Student: The target is bacterial alanine racemase, with this sequence: MRCRIILDSEALRHNYLTFKQLSAPSVAIPVVKSNAYGHGLKEVYTALSILNPPWFGVNYLTEAKELRALGYTGRILVVGPVSAEGVSLAAELDLDIFLVESHMLKAWFELKAKPRGHLKIDTGMSRQGFLPEEIPTYFAQFKAPENKDRLVGICSHFSNVEDVLAQSYALQQLATFERVSTMFSDAGFKLMPHIAASSSALIMPNARFALSRIGISLYGMWPSRTNQLSFLQSQGERIELKPVMKWKTEIAIVKKVHAGQFIGYGCTYKALRDMRIAVLPVGYYEGYPRLASNRGHVLINGEQCPIVGRICMNMMMVDTTHLDTVDVGTPVTLIGRDGDEVIEASTIGDWAETIHYEIVTQLNSAIPKVLS

The starting binder is: SQESYIKQIIELIKFLIREVKFFTNRIIEKLQDLEEGKDPPRTIEQIERFSAKLAENLNLLYQAIQLLIKAVRES

Modelled complex:
Amino acid sequence: MRCRIILDSEALRHNYLTFKQLSAPSVAIPVVKSNAYGHGLKEVYTALSILNPPWFGVNYLTEAKELRALGYTGRILVVGPVSAEGVSLAAELDLDIFLVESHMLKAWFELKAKPRGHLKIDTGMSRQGFLPEEIPTYFAQFKAPENKDRLVGICSHFSNVEDVLAQSYALQQLATFERVSTMFSDAGFKLMPHIAASSSALIMPNARFALSRIGISLYGMWPSRTNQLSFLQSQGERIELKPVMKWKTEIAIVKKVHAGQFIGYGCTYKALRDMRIAVLPVGYYEGYPRLASNRGHVLINGEQCPIVGRICMNMMMVDTTHLDTVDVGTPVTLIGRDGDEVIEASTIGDWAETIHYEIVTQLNSAIPKVLS
Amino acid sequence: SQESYIKQIIELIKFLIREVKFFTNRIIEKLQDLEEGKDPPRTIEQIERFSAKLAENLNLLYQAIQLLIKAVRES
């Protein structure tokens, strides 16, 4: 591939240490699910390993297995639903898992050498976990010594963390979570409660509890612009998130296009004057969203170069007419800064009517990654 | 530092201005499509979505500018 992802290892470590300090005494868990949010699981682990994180979060047992194969011996929390059949493998890999529904919970109860369990409460997201009214059904089984010793956490997840003054649903979820947690602590359980992700860890200090699961902001991105503004308006500690990802390519072909000619599939762009275009060896197979066709731009020599025509499977065309000189091999920035210009993942997201989470996680895993 | 804080607010403002420009241009293009009779029901749905994004970004931009004013006056 003639594109590459450049990962700023110092920025990644900075972001982790920022959340470690911000969340204290809550332990910040770096979440590296989905190939480290598209950044590369091996590369992100390599950059963070020198800081000896006590935890990593993943979605799949296969990701946990990969971390173990890389030599990680600390705690791995699987935040995705583990099937009943997967519980024994989770034990073999020495994992922490969520207890989320009856079939896998039964398998967990029945296994002698079981993985550490975190009881997940569905407090209103309607995703994974038990409803609060279901918990009494299992309470006696959790009290059995062989199960009690392996139940180490209780957790939930917020549906939406709005601004501080209008967080009524998040506050209801928090109250429900605290009520169920108290039921277990009153019965002598010593569980690590956790409900916070990046957004709530940033703007809801009272939701940080024992663990905070930091995903998108580990990579230097704010969960949303509303969250970013809310944090900047707060009277609390000031932090800076540093972007981790740059995405770069090069010009593969330079060519002239005469006035009246069309560019790309479907003839969606017509040249109104003589143009010079560059063909970039990046398309939607590499992960550039096709919906950004005729909407976005790239950066070349410190300037914006509009995308002209529909983005192809492996190529896209950009207008370079306003540049002095460009040649084959000229560097192109897809995500990152070039001079005074910047393209963020969220910028591409807005062009493609999606969010920065999708933009970075859908980058092709075969793209070469360079730690810098 | 207060300087780093102000710089972060300025970068957010610059980002929001770029977003306002983008969504404004999308609406202009869709208004032209509507004048040309290009799929009016779909075109009006697109205008609705882009105008909502424009309004959201304008509101954030206003608030970010107020934050900058406060931060500079407190320096």

Tutor: The structures and binding effects described here may be plausible, but they are computed, not measured.

Student: The first mutant changes the binder's Y to R at position 5 and L to N at position 67. Y5 hydrogen-bonds to the backbone of target L232 and rests against L232 and R238, while L67 lies against target L232 and Q233. What happens?

Tutor: Predicted affinity is much lower than for the starting design. The mutant cannot be placed reliably on the target, so its contacts are unknown. Both replacements probably disturb the packing around target L232, but their effects cannot be separated.

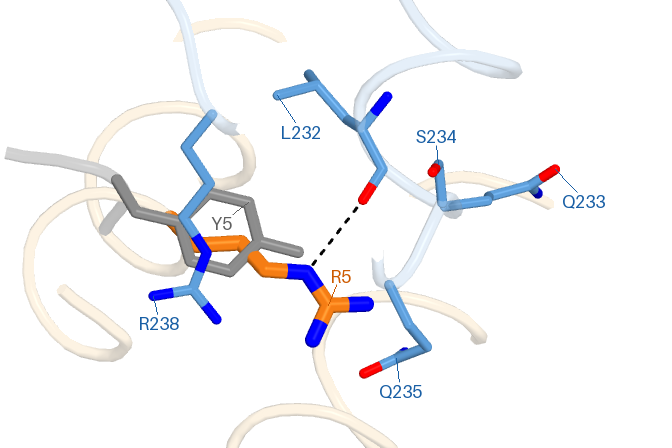
Y to R at position 5, with the old side chain gray, the new one orange, and target residues including L232, Q233 and R238 blue. Throughout, dashed lines are the polar contacts of just the one model drawn; some don't hold up in repeat predictions, and the text doesn't count them.

Student: Back on the starting design, what about Y to H at position 5 with L to F at position 12? Y5 meets target L232 and R238, and L12 sits against target Q228 and L229.

Tutor: This is expected to be a weaker binder. H5 keeps both neighbours but loses the backbone hydrogen bond. F12 additionally reaches target R225 and L232, and binder E19 gains a salt bridge to R225. The lost bond or the bulkier ring at position 12 may outweigh those gains.

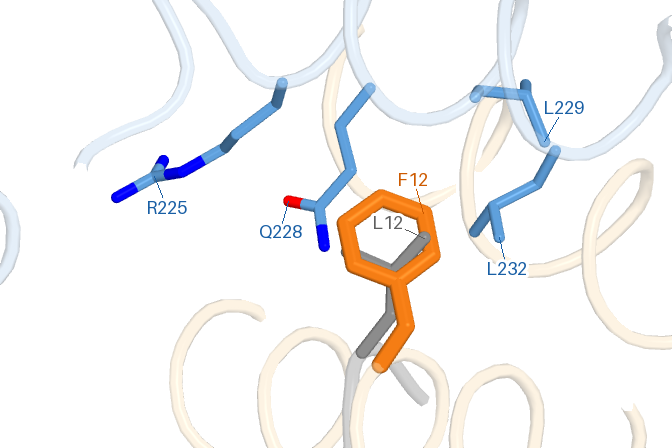
L to F at position 12, with target R225, Q228, L229 and L232.

Student: Binder F15 lies against target R225 and E344. How does F to D at position 15 fare?

Tutor: Predicted affinity is about the same, so the starting design stays. Binder D15 and E19 both form salt bridges with target R225, but D15 also sits near the negative E344. Attraction may roughly offset repulsion and lost packing.

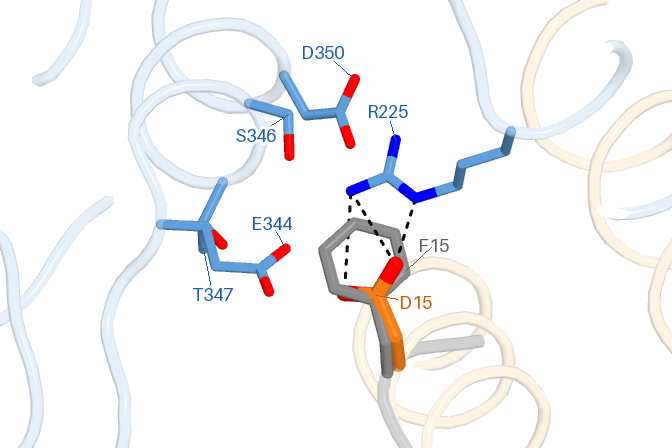
F to D at position 15, with target R225, E344 and D350.

Student: Next come Q to Y at position 8 and L to Y at position 60. Q8 hydrogen-bonds to the backbone of target I239 and touches E240, while L60 contacts target T226.

Tutor: Together they are predicted to impair binding. Y8 hydrogen-bonds to target W222 and Q228, and Y60 to target T226. However, the bond to I239 disappears, and binder Y5 loses its hold on target L232. The two large rings may make their contacts at the expense of more useful ones.

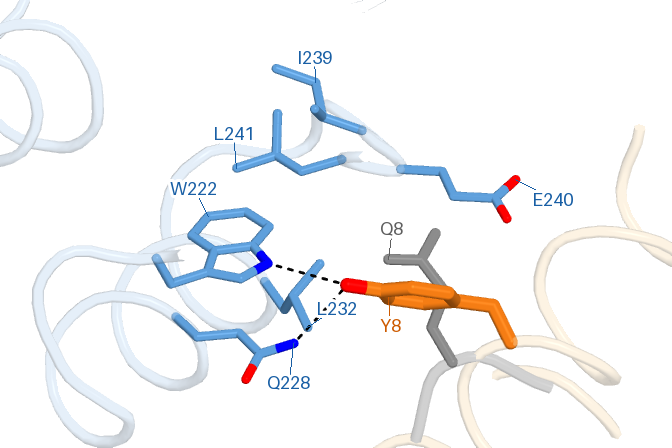
Q to Y at position 8, with target W222, Q228, L232, I239 and E240.

Student: What about L to I at position 12 alone, where the leucine rests on target Q228 and L229?

Tutor: Predicted affinity is lower. I12 touches the same residues, but binder Q63 no longer leans on target L229. Isoleucine branches closer to the backbone, so it may suit this helix and its neighbours less well.

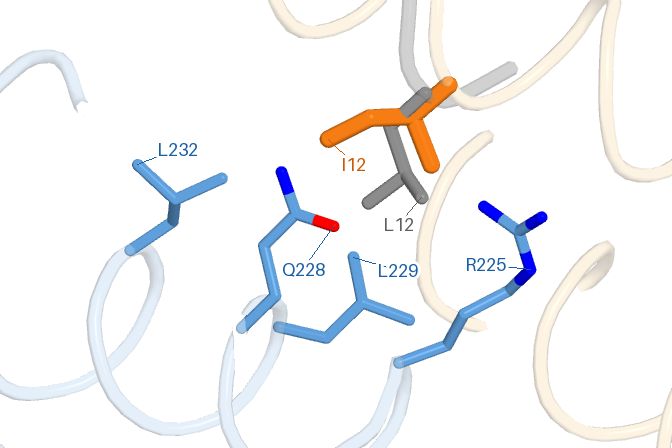
L to I at position 12, with target Q228 and L229.

Student: And Y to K at position 5, replacing the ring that contacts target L232 and R238?

Tutor: This mutant is expected to be a much weaker binder, and no dependable bound arrangement emerges. Lysine probably sacrifices the ring's packing and hydrogen bond while bringing positive charge toward target R238.

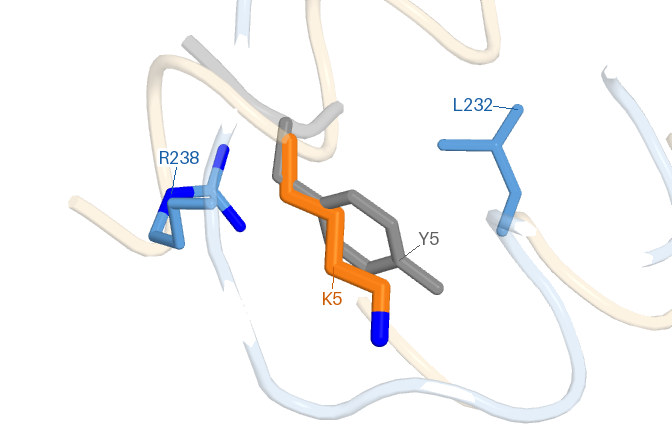
Y to K at position 5, with target L232 and R238.

Student: Binder R18 only grazes target V342. What does R to G at position 18 do?

Tutor: It leaves predicted binding essentially unchanged and is not kept. G18 has no lasting contact with the target, which suggests that the arginine's light touch contributes little.

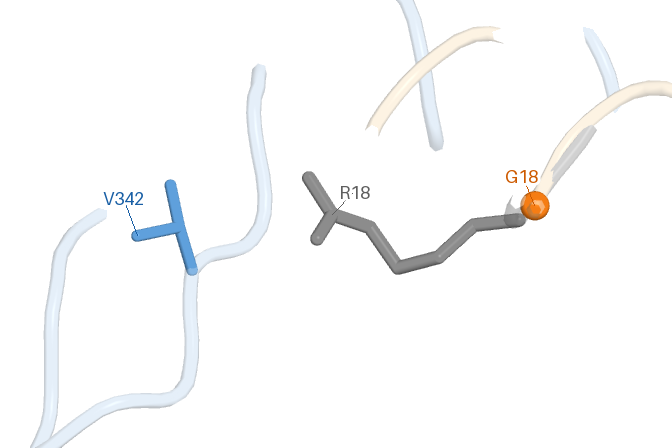
R to G at position 18, with target V342.

Student: How about L to M at position 60, where the leucine touches target T226?

Tutor: Expected affinity is similar, so the starting design is still the best design so far. M60 lies against target R225 and L229 instead, apparently trading one contact for others of comparable value.

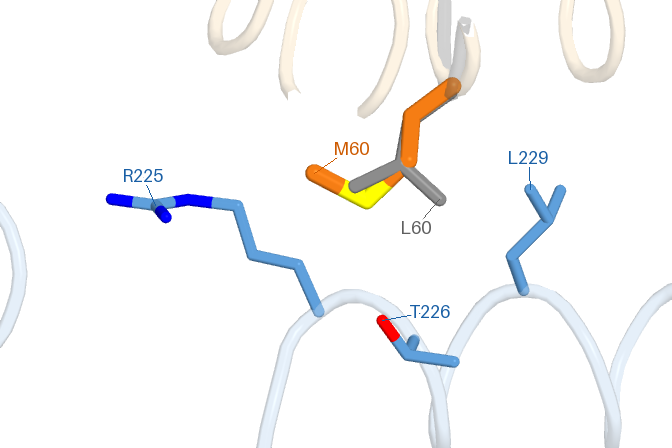
L to M at position 60, with target R225, T226 and L229.

Student: Binder R26 just brushes target R295. What follows from R to M at position 26?

Tutor: The replacement is predicted to improve binding, and this becomes the best design so far. M26 settles against target R295. A flexible, uncharged side chain can probably lie along that arginine without the repulsion a second arginine would meet.

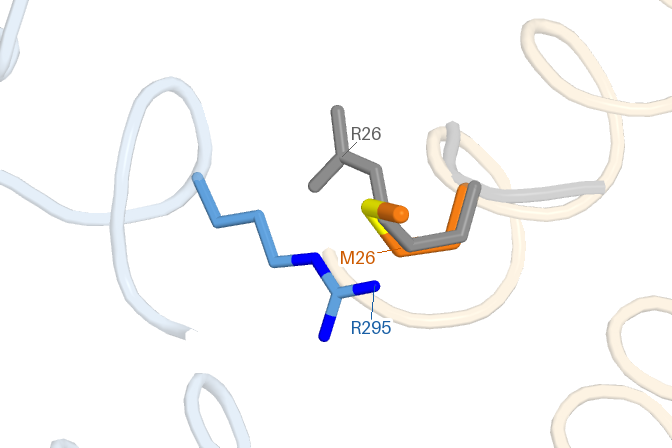
R to M at position 26, with target R295.

Student: With M26 in place, the next replacement is E to S at position 19. The glutamate sits against target D350, another negative residue.

Tutor: Predicted affinity is higher, so S19 is carried forward too. It hydrogen-bonds to target D350, and binder F15 gains a contact with target S346. The likely benefit is that a small hydrogen-bond donor takes the place of a repelling charge.

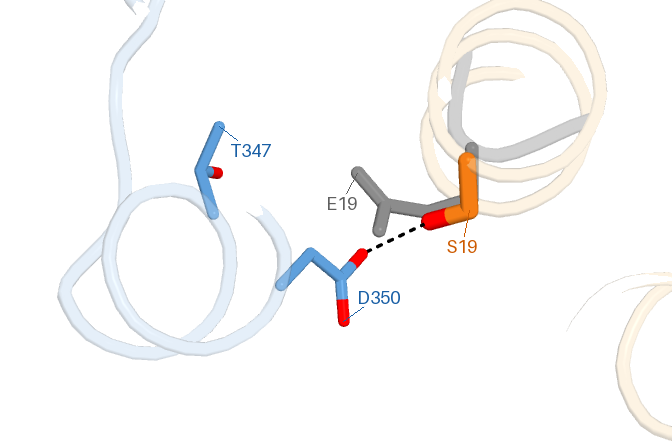
E to S at position 19, with target T347 and D350.

Student: What about M to L at position 26 with F to W at position 50? M26 rests on target R295, and F50 on target E353.

Tutor: That mutant is expected to be a weaker binder than the best design so far. L26 scarcely reaches target R295, while W50 still contacts target E353. Lost packing at position 26 is a plausible cause, although the larger tryptophan may also contribute.

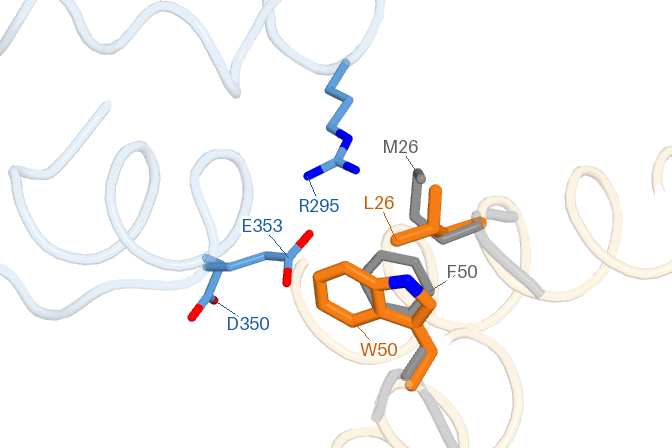
M to L at position 26 and F to W at position 50, with target R295, D350 and E353.

Student: Now take Y to R at position 5 with Q to A at position 8. The old residues hydrogen-bond to the target backbone at L232 and I239, respectively.

Tutor: The pair is predicted to impair binding. R5 keeps the backbone bond, but stops packing against target L232 and puts its charge near target R238. A8 cannot make glutamine's bond and only skims L232, and binder Q63 loses its hydrogen bond to target Q233. Any of these changes could contribute.

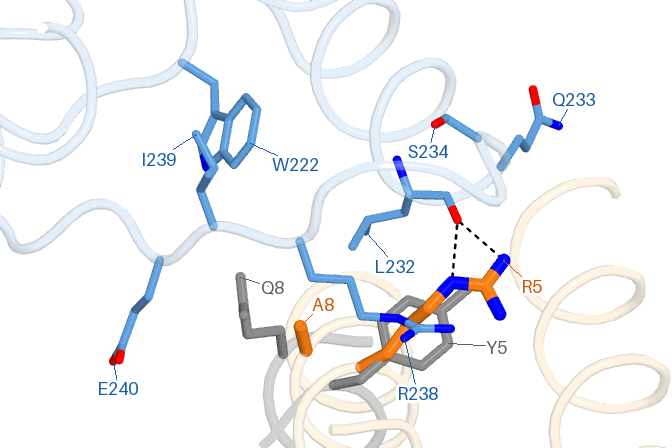
Y to R at position 5 and Q to A at position 8, with target L232, R238, I239 and E240.

Student: Binder V72 makes no consistent contact with the target. What happens with V to I at position 72?

Tutor: There is no appreciable change in predicted affinity, and valine stays. I72 does not engage the target either, which probably explains the result.

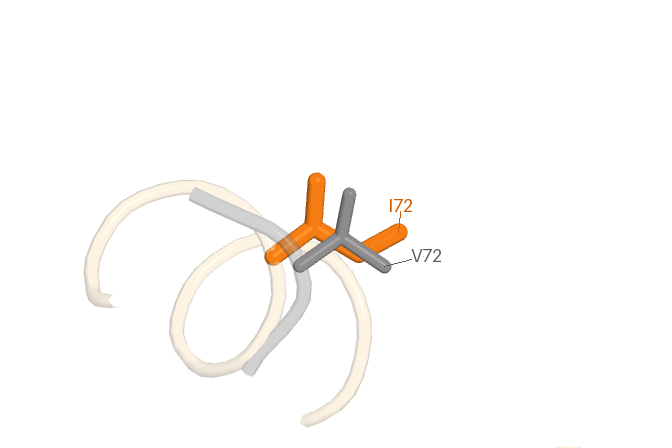
V to I at position 72, with no target residue near enough to be drawn.

Student: And L to P at position 67, in the second helix, where the leucine meets target L232 and Q233?

Tutor: Here predicted affinity is lower. P67 hardly contacts target Q233, binder Q63 loses its bond to that residue, and binder F15 loses contact with target E344. Proline offers less packing surface and may also distort the helix.

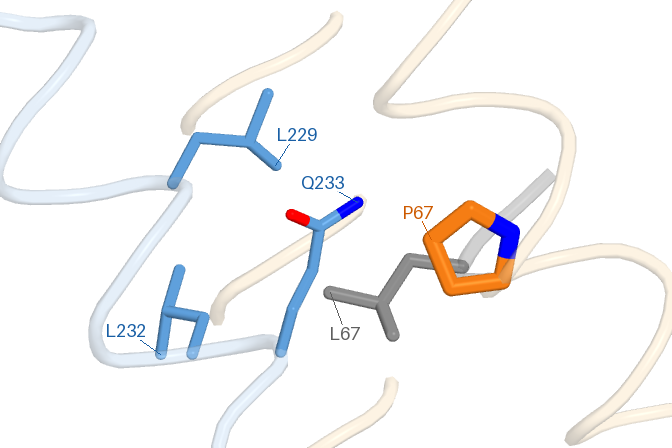
L to P at position 67, with target L229, L232 and Q233.

Student: Binder F23 lies against target D350. How does F to Y at position 23 compare?

Tutor: It is expected to bind about as well as the best design so far, which is retained. Y23 keeps the packing and adds a hydrogen bond to target D350. That bond may only repay the cost of taking both groups out of water.

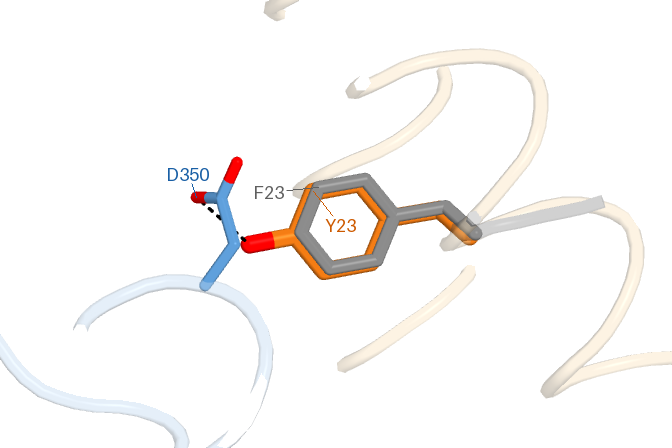
F to Y at position 23, with target D350.

Student: What about F to D at position 15 with E to A at position 35? F15 now touches target R225, E344 and S346, while binder E35 has no regular target partner.

Tutor: This is expected to be a stronger binder, and both replacements are kept. D15 forms a salt bridge with target R225, though it is again near E344, and binder L60 gains contact with target L229. A35 stays out of the interface. D15 alone makes little predicted difference in the starting design, so the gain could involve A35 or the presence of S19 and M26. The contacts do not settle which.

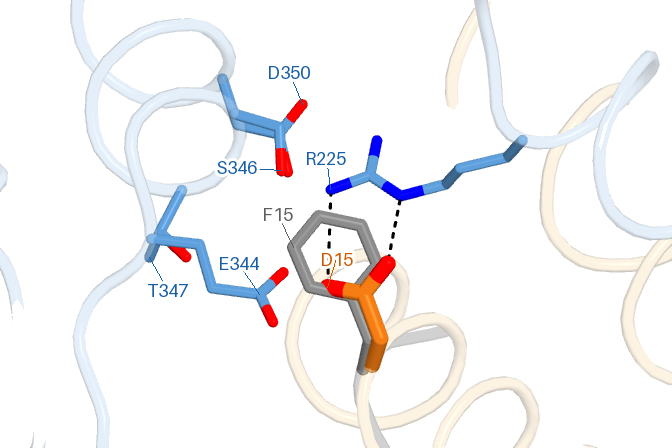
F to D at position 15, with target R225, E344 and S346.

Student: Which design is best overall?

Tutor: The one carrying D15, S19, M26 and A35, whose predicted affinity is much higher than that of the starting design: SQESYIKQIIELIKDLIRSVKFFTNMIIEKLQDLAEGKDPPRTIEQIERFSAKLAENLNLLYQAIQLLIKAVRES

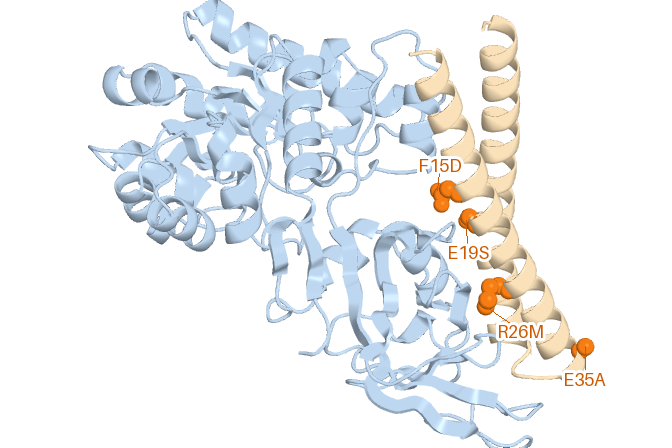
The final complex, with the target pale blue, the binder pale orange, and side chains that differ from the start as orange spheres.

Student: So what does this target want from a binder?

Tutor: Around target Q228, L229, L232 and Q233, the predictions favor tyrosine at binder position 5, for packing and a backbone hydrogen bond, and leucines at positions 12 and 67. Binder Q8 and Q63 add hydrogen bonds, and position 60 accepts leucine or methionine.

Along the charged part of the site, they favor a small hydrogen-bond donor at position 19 facing target D350, and a long, uncharged side chain at position 26 against target R295. Position 15 can meet target R225 with phenylalanine or, as in the best design, aspartate, and position 23 accepts phenylalanine or tyrosine. In the modelled complex, binder F22 lies against target R295, D350 and W351, binder R49 and F50 meet target E353, and binder E11 pairs with target R337, though none of these four is varied alone.

The predictions argue against positive charge at positions 5 and 26, negative charge at 19, isoleucine at 12 and proline at 67. They also caution against larger rings that add contacts while displacing existing hydrogen bonds to the target's backbone.